The target is a type II toxin-antitoxin system RelE/ParE family toxin from Bacteroides.

Target sequence: MEIVWLASAIEDFVSLLEKVDSLFGKAVATKVKYKISSHINLLASFPCMGMRDFYFSDDKYDVRYLINTPNVIYYAISRNEILIISILDTRQSPEMIRHTIAEILKQSR

Starting nanobody sequence: EVQLVESGGGLVQAGGSLRLSCAASGFTSSRYEDGWYRQAPGKQRVVVASISSSGPTAYANSVKGRFTISRDNAKNTVYLQMNSLKPEDTAVYYCARDIYTGGGFRESWGQGTQVTVSS

Backbone model:
């Protein structure tokens, strides 16, 4: 299946890597980059491997997430595409995470 | 779509210098990051240095003060100046470009250039 990144996910990824570089240095940021990108790339072969998010899923979109500690990677399965929605820090409140995902999904529709 | 070609590797005595070049061609968005990586025999490929499209650089601790990454935007070429070379710097050196587009995150790699530092 094709993996397509929404603009929100790209910005989240870049911001995350810049923060890790600033706090822990380039070698650590590089490891995090490959840890996240490798995990996402598995979705091409295993699109259903993430946990289903029942709050956002409907008949058209199967919304799921991957745990990549300390981050969560939200994605949706639609037809023949996997849409990478956002990469968020799990230490945020669950309600802030839901609000963020809801706003992205509204703007993408 | 983006092609990267390394050059400048070779055999050099310890304490010597080499300058690696990585010429990029093809379309690249406004947001990208170039890096040099190296892989010694039997070891994992690791980052050596990086330079963002906006200019900031970063280095692995093992090369700080000895290696310098730079970019010539007019030639779309990234350089790695390697000074005070040590036998432990012996590796295949690769350049890579991380590209951030509306189509997502993509990474392009060069074919690699051998650097051998004799004692």
């Amino acid at each position: 299946m094709e993996i397509v990144w929404l603009a929100s996910a790209i910005e989240d990824f870049v911001s995350l890597l810049e923060k890790v570089d600033s706090l822990f240095g380039k070698a650590v940021a590089t490891k995090v980059k490959y840890k996240i990108s490798s995990h996402i790339n598995l979705l091409a072969s295993f699109p259903c491997m993430g946990m289903r998010d029942f709050y956002f899923s409907d008949d058209k979109y199967d919304v799921r997430y991957l745990i990549n500690t300390p981050n969560v990677i939200y994605y949706a399965i639609s037809r023949n595409e996997i849409l990478i929605i956002s990469i968020l820090d799990t230490r945020q409140s669950p309600e802030m995470i839901r609000h963020t995902i809801a706003e992205i999904l509204k703007q993408s529709r | 779509e983006v092609q990267l070609v390394e050059s400048g590797g070779g055999l050099v005595q310890a304490g010597g210098s080499l300058r690696l070049s990585c010429a990029a061609s093809g379309f690249t968005s406004s947001r990208y990051e170039d890096g040099w990586y190296r892989q010694a025999p039997g070891k994992q490929r690791v980052v050596v240095a990086s330079i963002s499209s906006s200019g900031p650089t970063a280095y692995a601790n093992s090369v700080k003060g000895r290696f310098t990454i730079s970019r010539d935007n007019a030639k779309n070429t990234v350089y790695l100046q390697m000074n005070s070379l040590k036998p432990e710097d012996t590796a295949v050196y690769y350049c890579a470009r991380d590209i951030y587009t509306g189509g997502g995150f993509r990474e392009s790699w060069g074919q690699g250039t051998q650097v051998t530092v004799s004692s």

All structures and outcomes here are computed predictions, and none has been confirmed by experiment.

Trial 1. What happens on mutating the nanobody's serine 50 to aspartate, alanine 58 to histidine, tyrosine 100 to aspartate and glycine 102 to threonine? Ser50 and Ala58 rest against target Lys26, Tyr100 covers target Ile10, Phe13 and Val14, and Gly102 grazes target Trp5.

Result: The set is predicted to diminish binding, so the start remains the working design. No reliable complex emerges, perhaps partly because aspartate puts a charge on a hydrophobic patch.

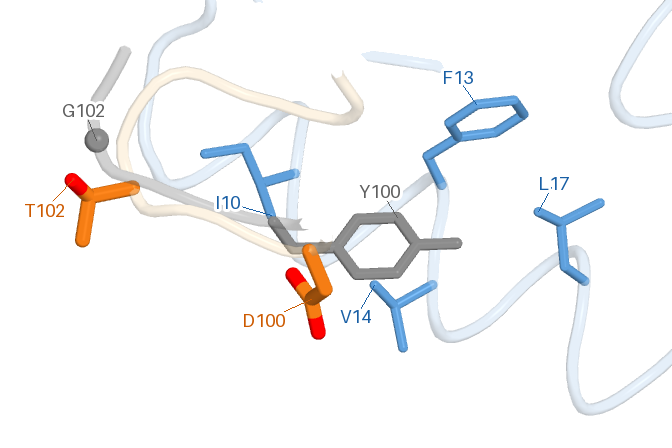
Tyrosine 100 to aspartate and glycine 102 to threonine, with old side chains gray, new ones orange, and target Ile10, Phe13, Val14 and Leu17 blue. The close-ups each come from a single predicted structure, whose polar contacts are dashed; a bond that most other predictions lack is treated as absent in the text.

Trial 2. What about threonine 101 to serine, in CDR3? The threonine only brushes target Ile10.

Result: This mutation is predicted to be helpful and enters the working design. Serine brushes the same residue, so the contacts do not explain the gain.

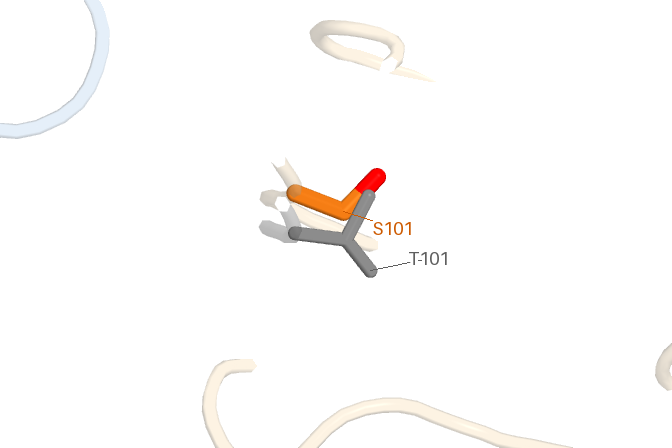
Threonine 101 to serine, with no target residue close enough to draw.

Trial 3. How do serine 50 to glutamine, glycine 102 to valine, glycine 103 to arginine and glutamate 107 to glutamine fare together? Ser50 hydrogen-bonds to target Lys26, and the glycines skim the target strand from Ile3 to Trp5. Glu107 forms a salt bridge with target Lys33 and a hydrogen bond with target Tyr34.

Result: They are predicted to boost binding greatly, and all four are kept. Val102 makes a backbone-to-backbone hydrogen bond with target Trp5, Arg103 makes little contact, and both glutamines preserve the earlier hydrogen bonds. Target Lys33 trades binder residues 107 and Tyr37 for Tyr100 and Glu33, which leaves target Lys26. Anchoring CDR3 to the strand may help, but no mutation can be credited alone.

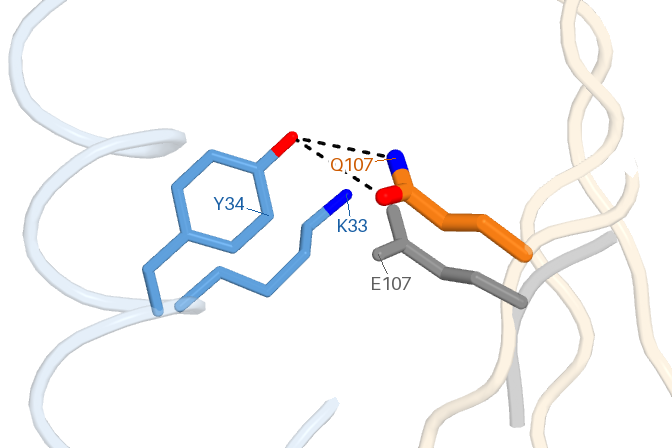
Glutamate 107 to glutamine, beside target Lys33 and Tyr34.

Trial 4. What follows from aspartate 98 to tyrosine with tyrosine 100 to phenylalanine? Asp98 pairs with the charge of target Lys33, while Tyr100 hydrogen-bonds to that lysine and lies on target Phe13 and Val14.

Result: The pair is predicted to be very harmful and is dropped. The binder's placement becomes uncertain, plausibly because the lysine loses two polar partners.

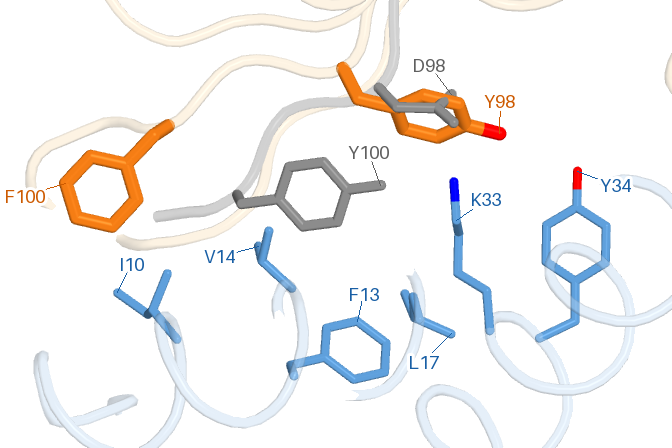
Aspartate 98 to tyrosine and tyrosine 100 to phenylalanine, laid onto the earlier pose near target Phe13, Val14, Lys33 and Tyr34.

Trial 5. What do glutamine 50 to serine and phenylalanine 105 to leucine do? Gln50 hydrogen-bonds to target Lys26, and Phe105 sits against target Phe13, Lys33, Tyr34 and Ser37.

Result: Predicted to boost binding, both join the working design. Ser50 keeps the hydrogen bond, and Leu105 gives up only target Phe13. The binder's Glu33 regains target Lys26, and its Tyr37 and Asp98 gain hydrogen bonds to target Tyr34. One or both smaller side chains may let these neighbours settle.

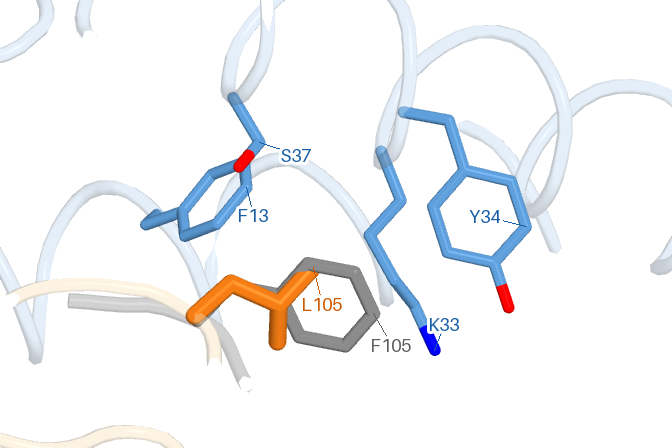
Phenylalanine 105 to leucine, among target Phe13, Lys33, Tyr34 and Ser37.

Trial 6. What is the effect of glycine 104 to tryptophan? The glycine lightly touches target Trp5.

Result: It is predicted to diminish binding sharply and is discarded. There is no dependable structure to inspect, but the loop may need glycine's small size or flexibility.

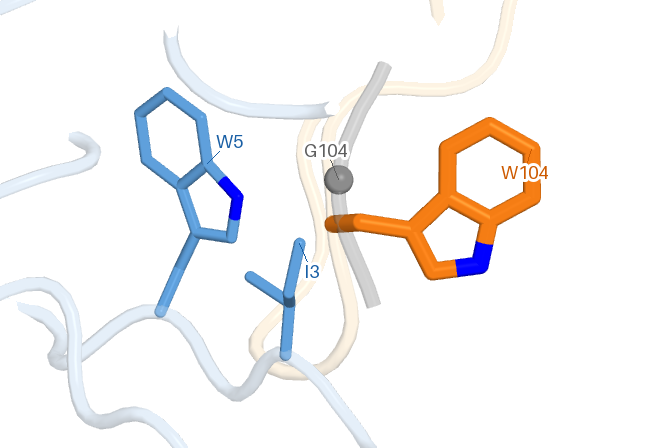
Glycine 104 to tryptophan, near target Ile3 and Trp5.

Trial 7. How about valine 102 to glycine with arginine 103 to serine? Val102 bonds through its backbone to target Trp5, and Arg103 grazes target Ile3 and Trp5.

Result: The combination is predicted to be harmful and is set aside. The contacts persist and offer no explanation, though valine may help by stiffening the loop in a strand-like shape.

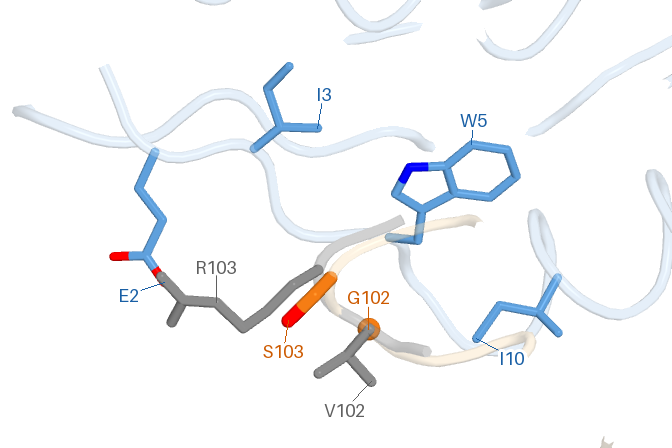
Valine 102 to glycine and arginine 103 to serine, with target Glu2, Ile3, Trp5 and Ile10.

Trial 8. What comes of arginine 31 to asparagine, alanine 58 to glycine, tyrosine 59 to lysine and tyrosine 100 to glycine? Arg31, in CDR1, leans on target Val14, and Tyr100 on target Phe13 and Val14. In CDR2, Ala58 meets target Lys26, which Tyr59 just reaches.

Result: These mutations are predicted to diminish binding severely, and none is kept. No trustworthy arrangement is found, with lost hydrophobic packing one possible cause.

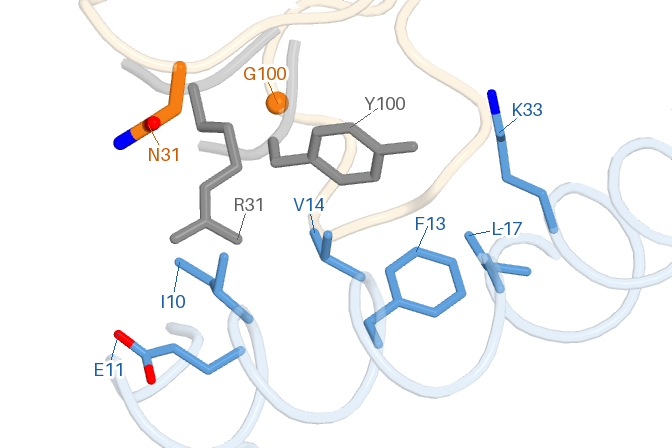
Tyrosine 100 to glycine and arginine 31 to asparagine, laid onto the earlier pose by target Glu11, Phe13 and Val14.

Trial 9. Where do serine 50 to glutamine and alanine 58 to glycine lead? Both original residues lie against target Lys26, the serine adding a hydrogen bond.

Result: Together they are predicted to be harmful, so the working design stands. Gln50 retains the hydrogen bond, but Gly58 hardly reaches the lysine, and binder Glu33 loses its salt bridge there. Either loss could matter.

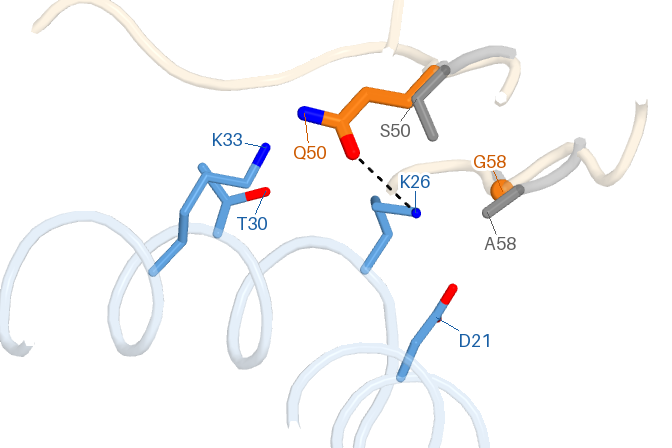
Serine 50 to glutamine and alanine 58 to glycine, with target Asp21, Lys26, Thr30 and Lys33.

Trial 10. What does leucine 105 to threonine do? The leucine nestles against Lys33, Tyr34 and Ser37 on a target helix.

Result: Threonine is predicted to be very harmful and is rejected. The complex cannot be modelled with confidence, suggesting that a short, polar, beta-branched side chain cannot replace leucine's packing.

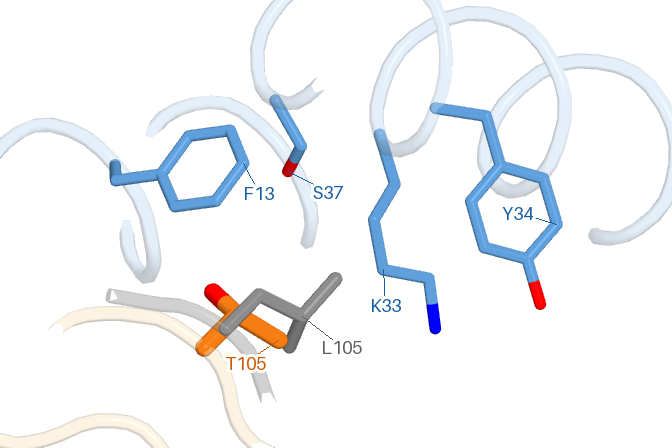
Leucine 105 to threonine, facing target Phe13, Lys33, Tyr34 and Ser37.

Trial 11. What if alanine 58 to valine accompanies aspartate 98 to isoleucine? Ala58 touches target Lys26, while Asp98 has a salt bridge to target Lys33 and a hydrogen bond to target Tyr34.

Result: This variant is predicted to diminish binding greatly and goes no further. Its binding geometry is unresolved, but isoleucine can make neither polar bond, which probably contributes.

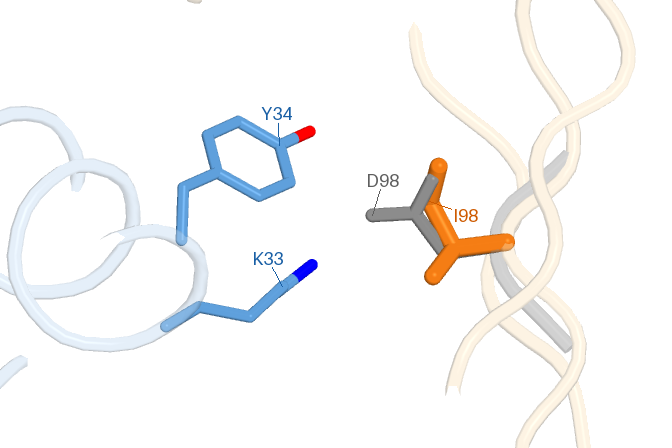
Aspartate 98 to isoleucine, laid onto the earlier pose beside target Lys33 and Tyr34.

Trial 12. How do aspartate 98 to glutamate and serine 101 to phenylalanine fare? Asp98 links target Lys33 and Tyr34, and Ser101 skims target Trp5 and Ile10.

Result: Predicted to be very harmful, the pair is left out. No convincing complex forms even though the charge is preserved, so glutamate's length or phenylalanine's bulk may be responsible.

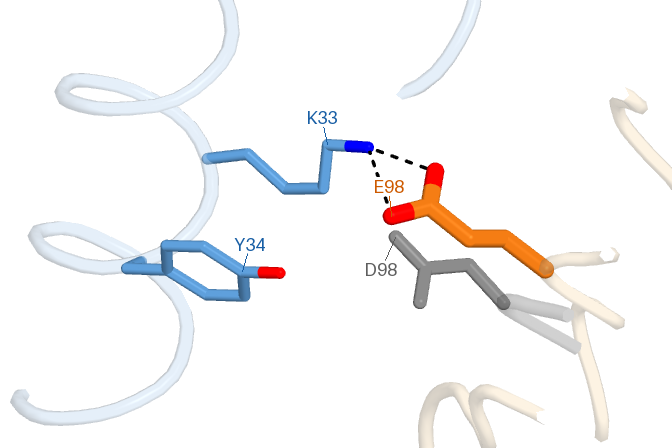
Aspartate 98 to glutamate, next to target Lys33 and Tyr34.

Trial 13. What about serine 101 to tyrosine with glycine 104 to tyrosine? Both original residues brush target Trp5, and the serine also grazes target Ile10.

Result: The tyrosines are predicted to diminish binding steeply and are not retained. The docking is unreliable, possibly because two large rings distort this stretch of CDR3.

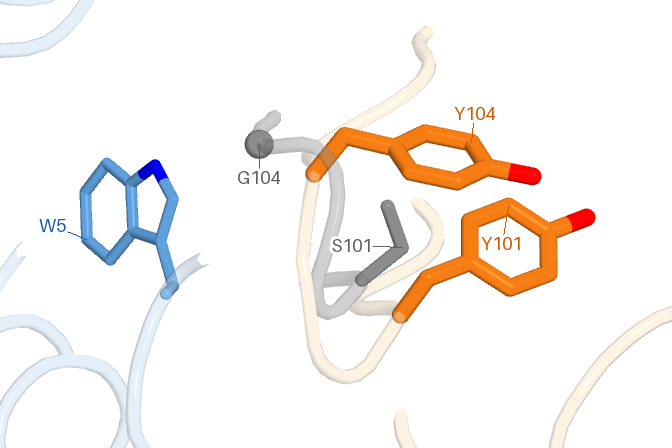
Serine 101 to tyrosine and glycine 104 to tyrosine, laid onto the earlier pose near target Trp5.

Trial 14. What happens with arginine 103 to lysine? The arginine makes glancing contact with target Ile3 and Trp5.

Result: The swap is predicted to be harmless, leaving binding about the same, and the working design keeps arginine. Lysine forms a salt bridge with target Glu2, which may be too exposed to water to add much.

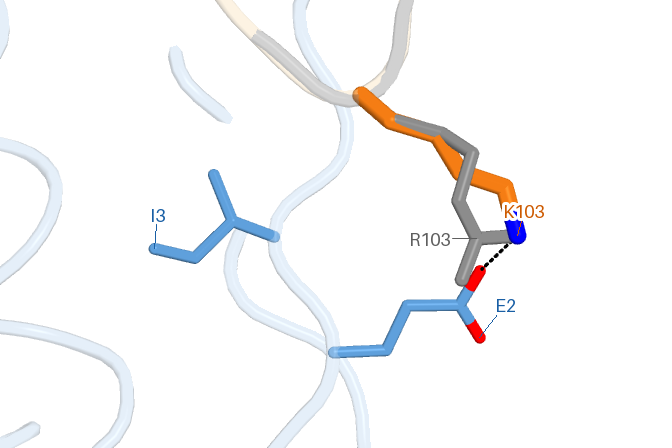
Arginine 103 to lysine, beside target Glu2 and Ile3.

Trial 15. How does serine 50 to glutamate turn out? The serine rests on target Lys26 and hydrogen-bonds to it.

Result: Glutamate is predicted to diminish binding, so serine stays. New salt bridges to target Lys26 and Lys33 do not explain the loss. Binder Glu33 already pairs with both lysines, so another acid may crowd negative charges together.

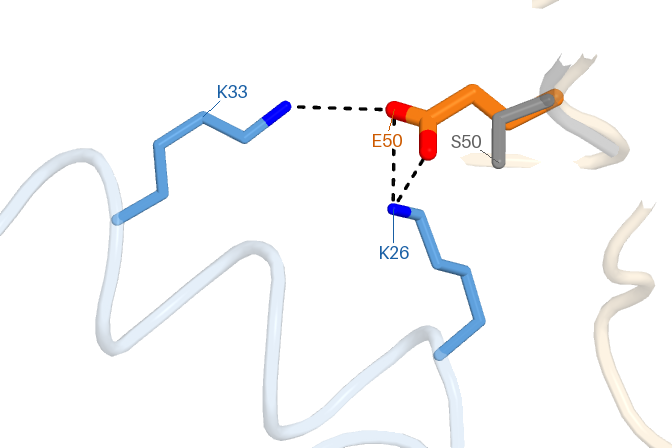
Serine 50 to glutamate, with target Lys26 and Lys33.

Trial 16. What follows from tyrosine 59 to leucine with leucine 105 to threonine? Tyr59 grazes target Lys26, and Leu105 presses against target Lys33, Tyr34 and Ser37.

Result: This pairing is predicted to be very harmful and is dropped. It yields no reliable complex, as with Thr105 alone, so that mutation could account for the loss.

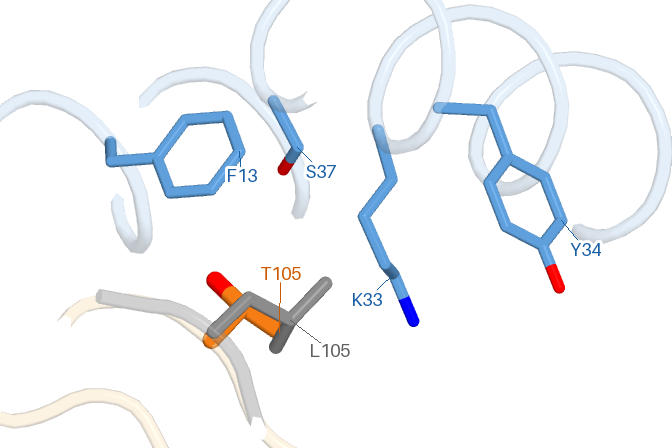
Leucine 105 to threonine, among target Phe13, Lys33, Tyr34 and Ser37.

Trial 17. What do alanine 58 to leucine, serine 101 to asparagine, valine 102 to leucine and arginine 103 to tyrosine do together? Ala58 meets target Lys26, and Val102 bonds to the backbone of target Trp5, a residue that Ser101 and Arg103 touch lightly.

Result: The set is predicted to diminish binding strongly and is not adopted. The binder cannot be placed confidently. Added bulk may interfere, though no single mutation can be blamed.

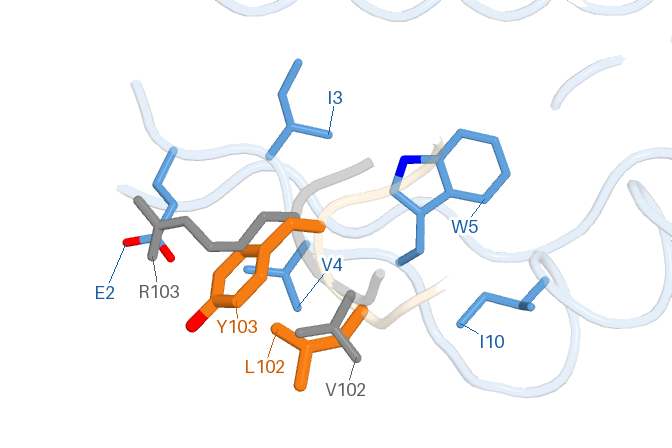
Valine 102 to leucine and arginine 103 to tyrosine, along target Glu2, Ile3, Val4 and Trp5.

The best design overall is the working design from trial 5. It carries threonine 101 to serine, glycine 102 to valine, glycine 103 to arginine, phenylalanine 105 to leucine and glutamate 107 to glutamine, which together are predicted to boost binding greatly over the start.

Final sequence: EVQLVESGGGLVQAGGSLRLSCAASGFTSSRYEDGWYRQAPGKQRVVVASISSSGPTAYANSVKGRFTISRDNAKNTVYLQMNSLKPEDTAVYYCARDIYSVRGLRQSWGQGTQVTVSS

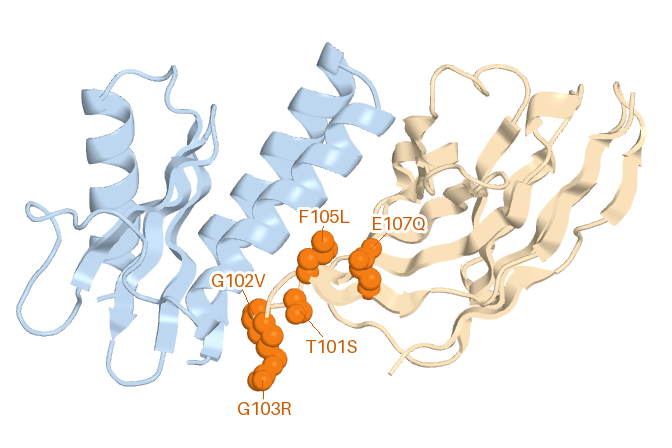
The whole final complex, with the target pale blue, the binder pale orange and side chains that differ from the start as orange spheres.

What does this target want from a binder? The predictions favor a polar network around its helical Lys26, Lys33 and Tyr34. The binder supplies acids at Glu33 and Asp98 and neutral hydrogen-bond partners at Tyr37, Ser50 and Gln107. Its packing comes from Val47 and a small Ala58 near target Lys26, Leu105 beside target Tyr34, aromatic Tyr100 on target Phe13 and Val14, and Arg31 on that same valine. Along the target strand, they favor a small Ser101, a backbone-bonded Val102, arginine or lysine at 103, and Gly104.

The clearest things to avoid in the binder are glutamate at 50, tryptophan at 104 and threonine at 105, each predicted to be harmful alone. The predictions also disfavor replacing Ala58, Asp98 or Tyr100, although that evidence comes only from combined mutations.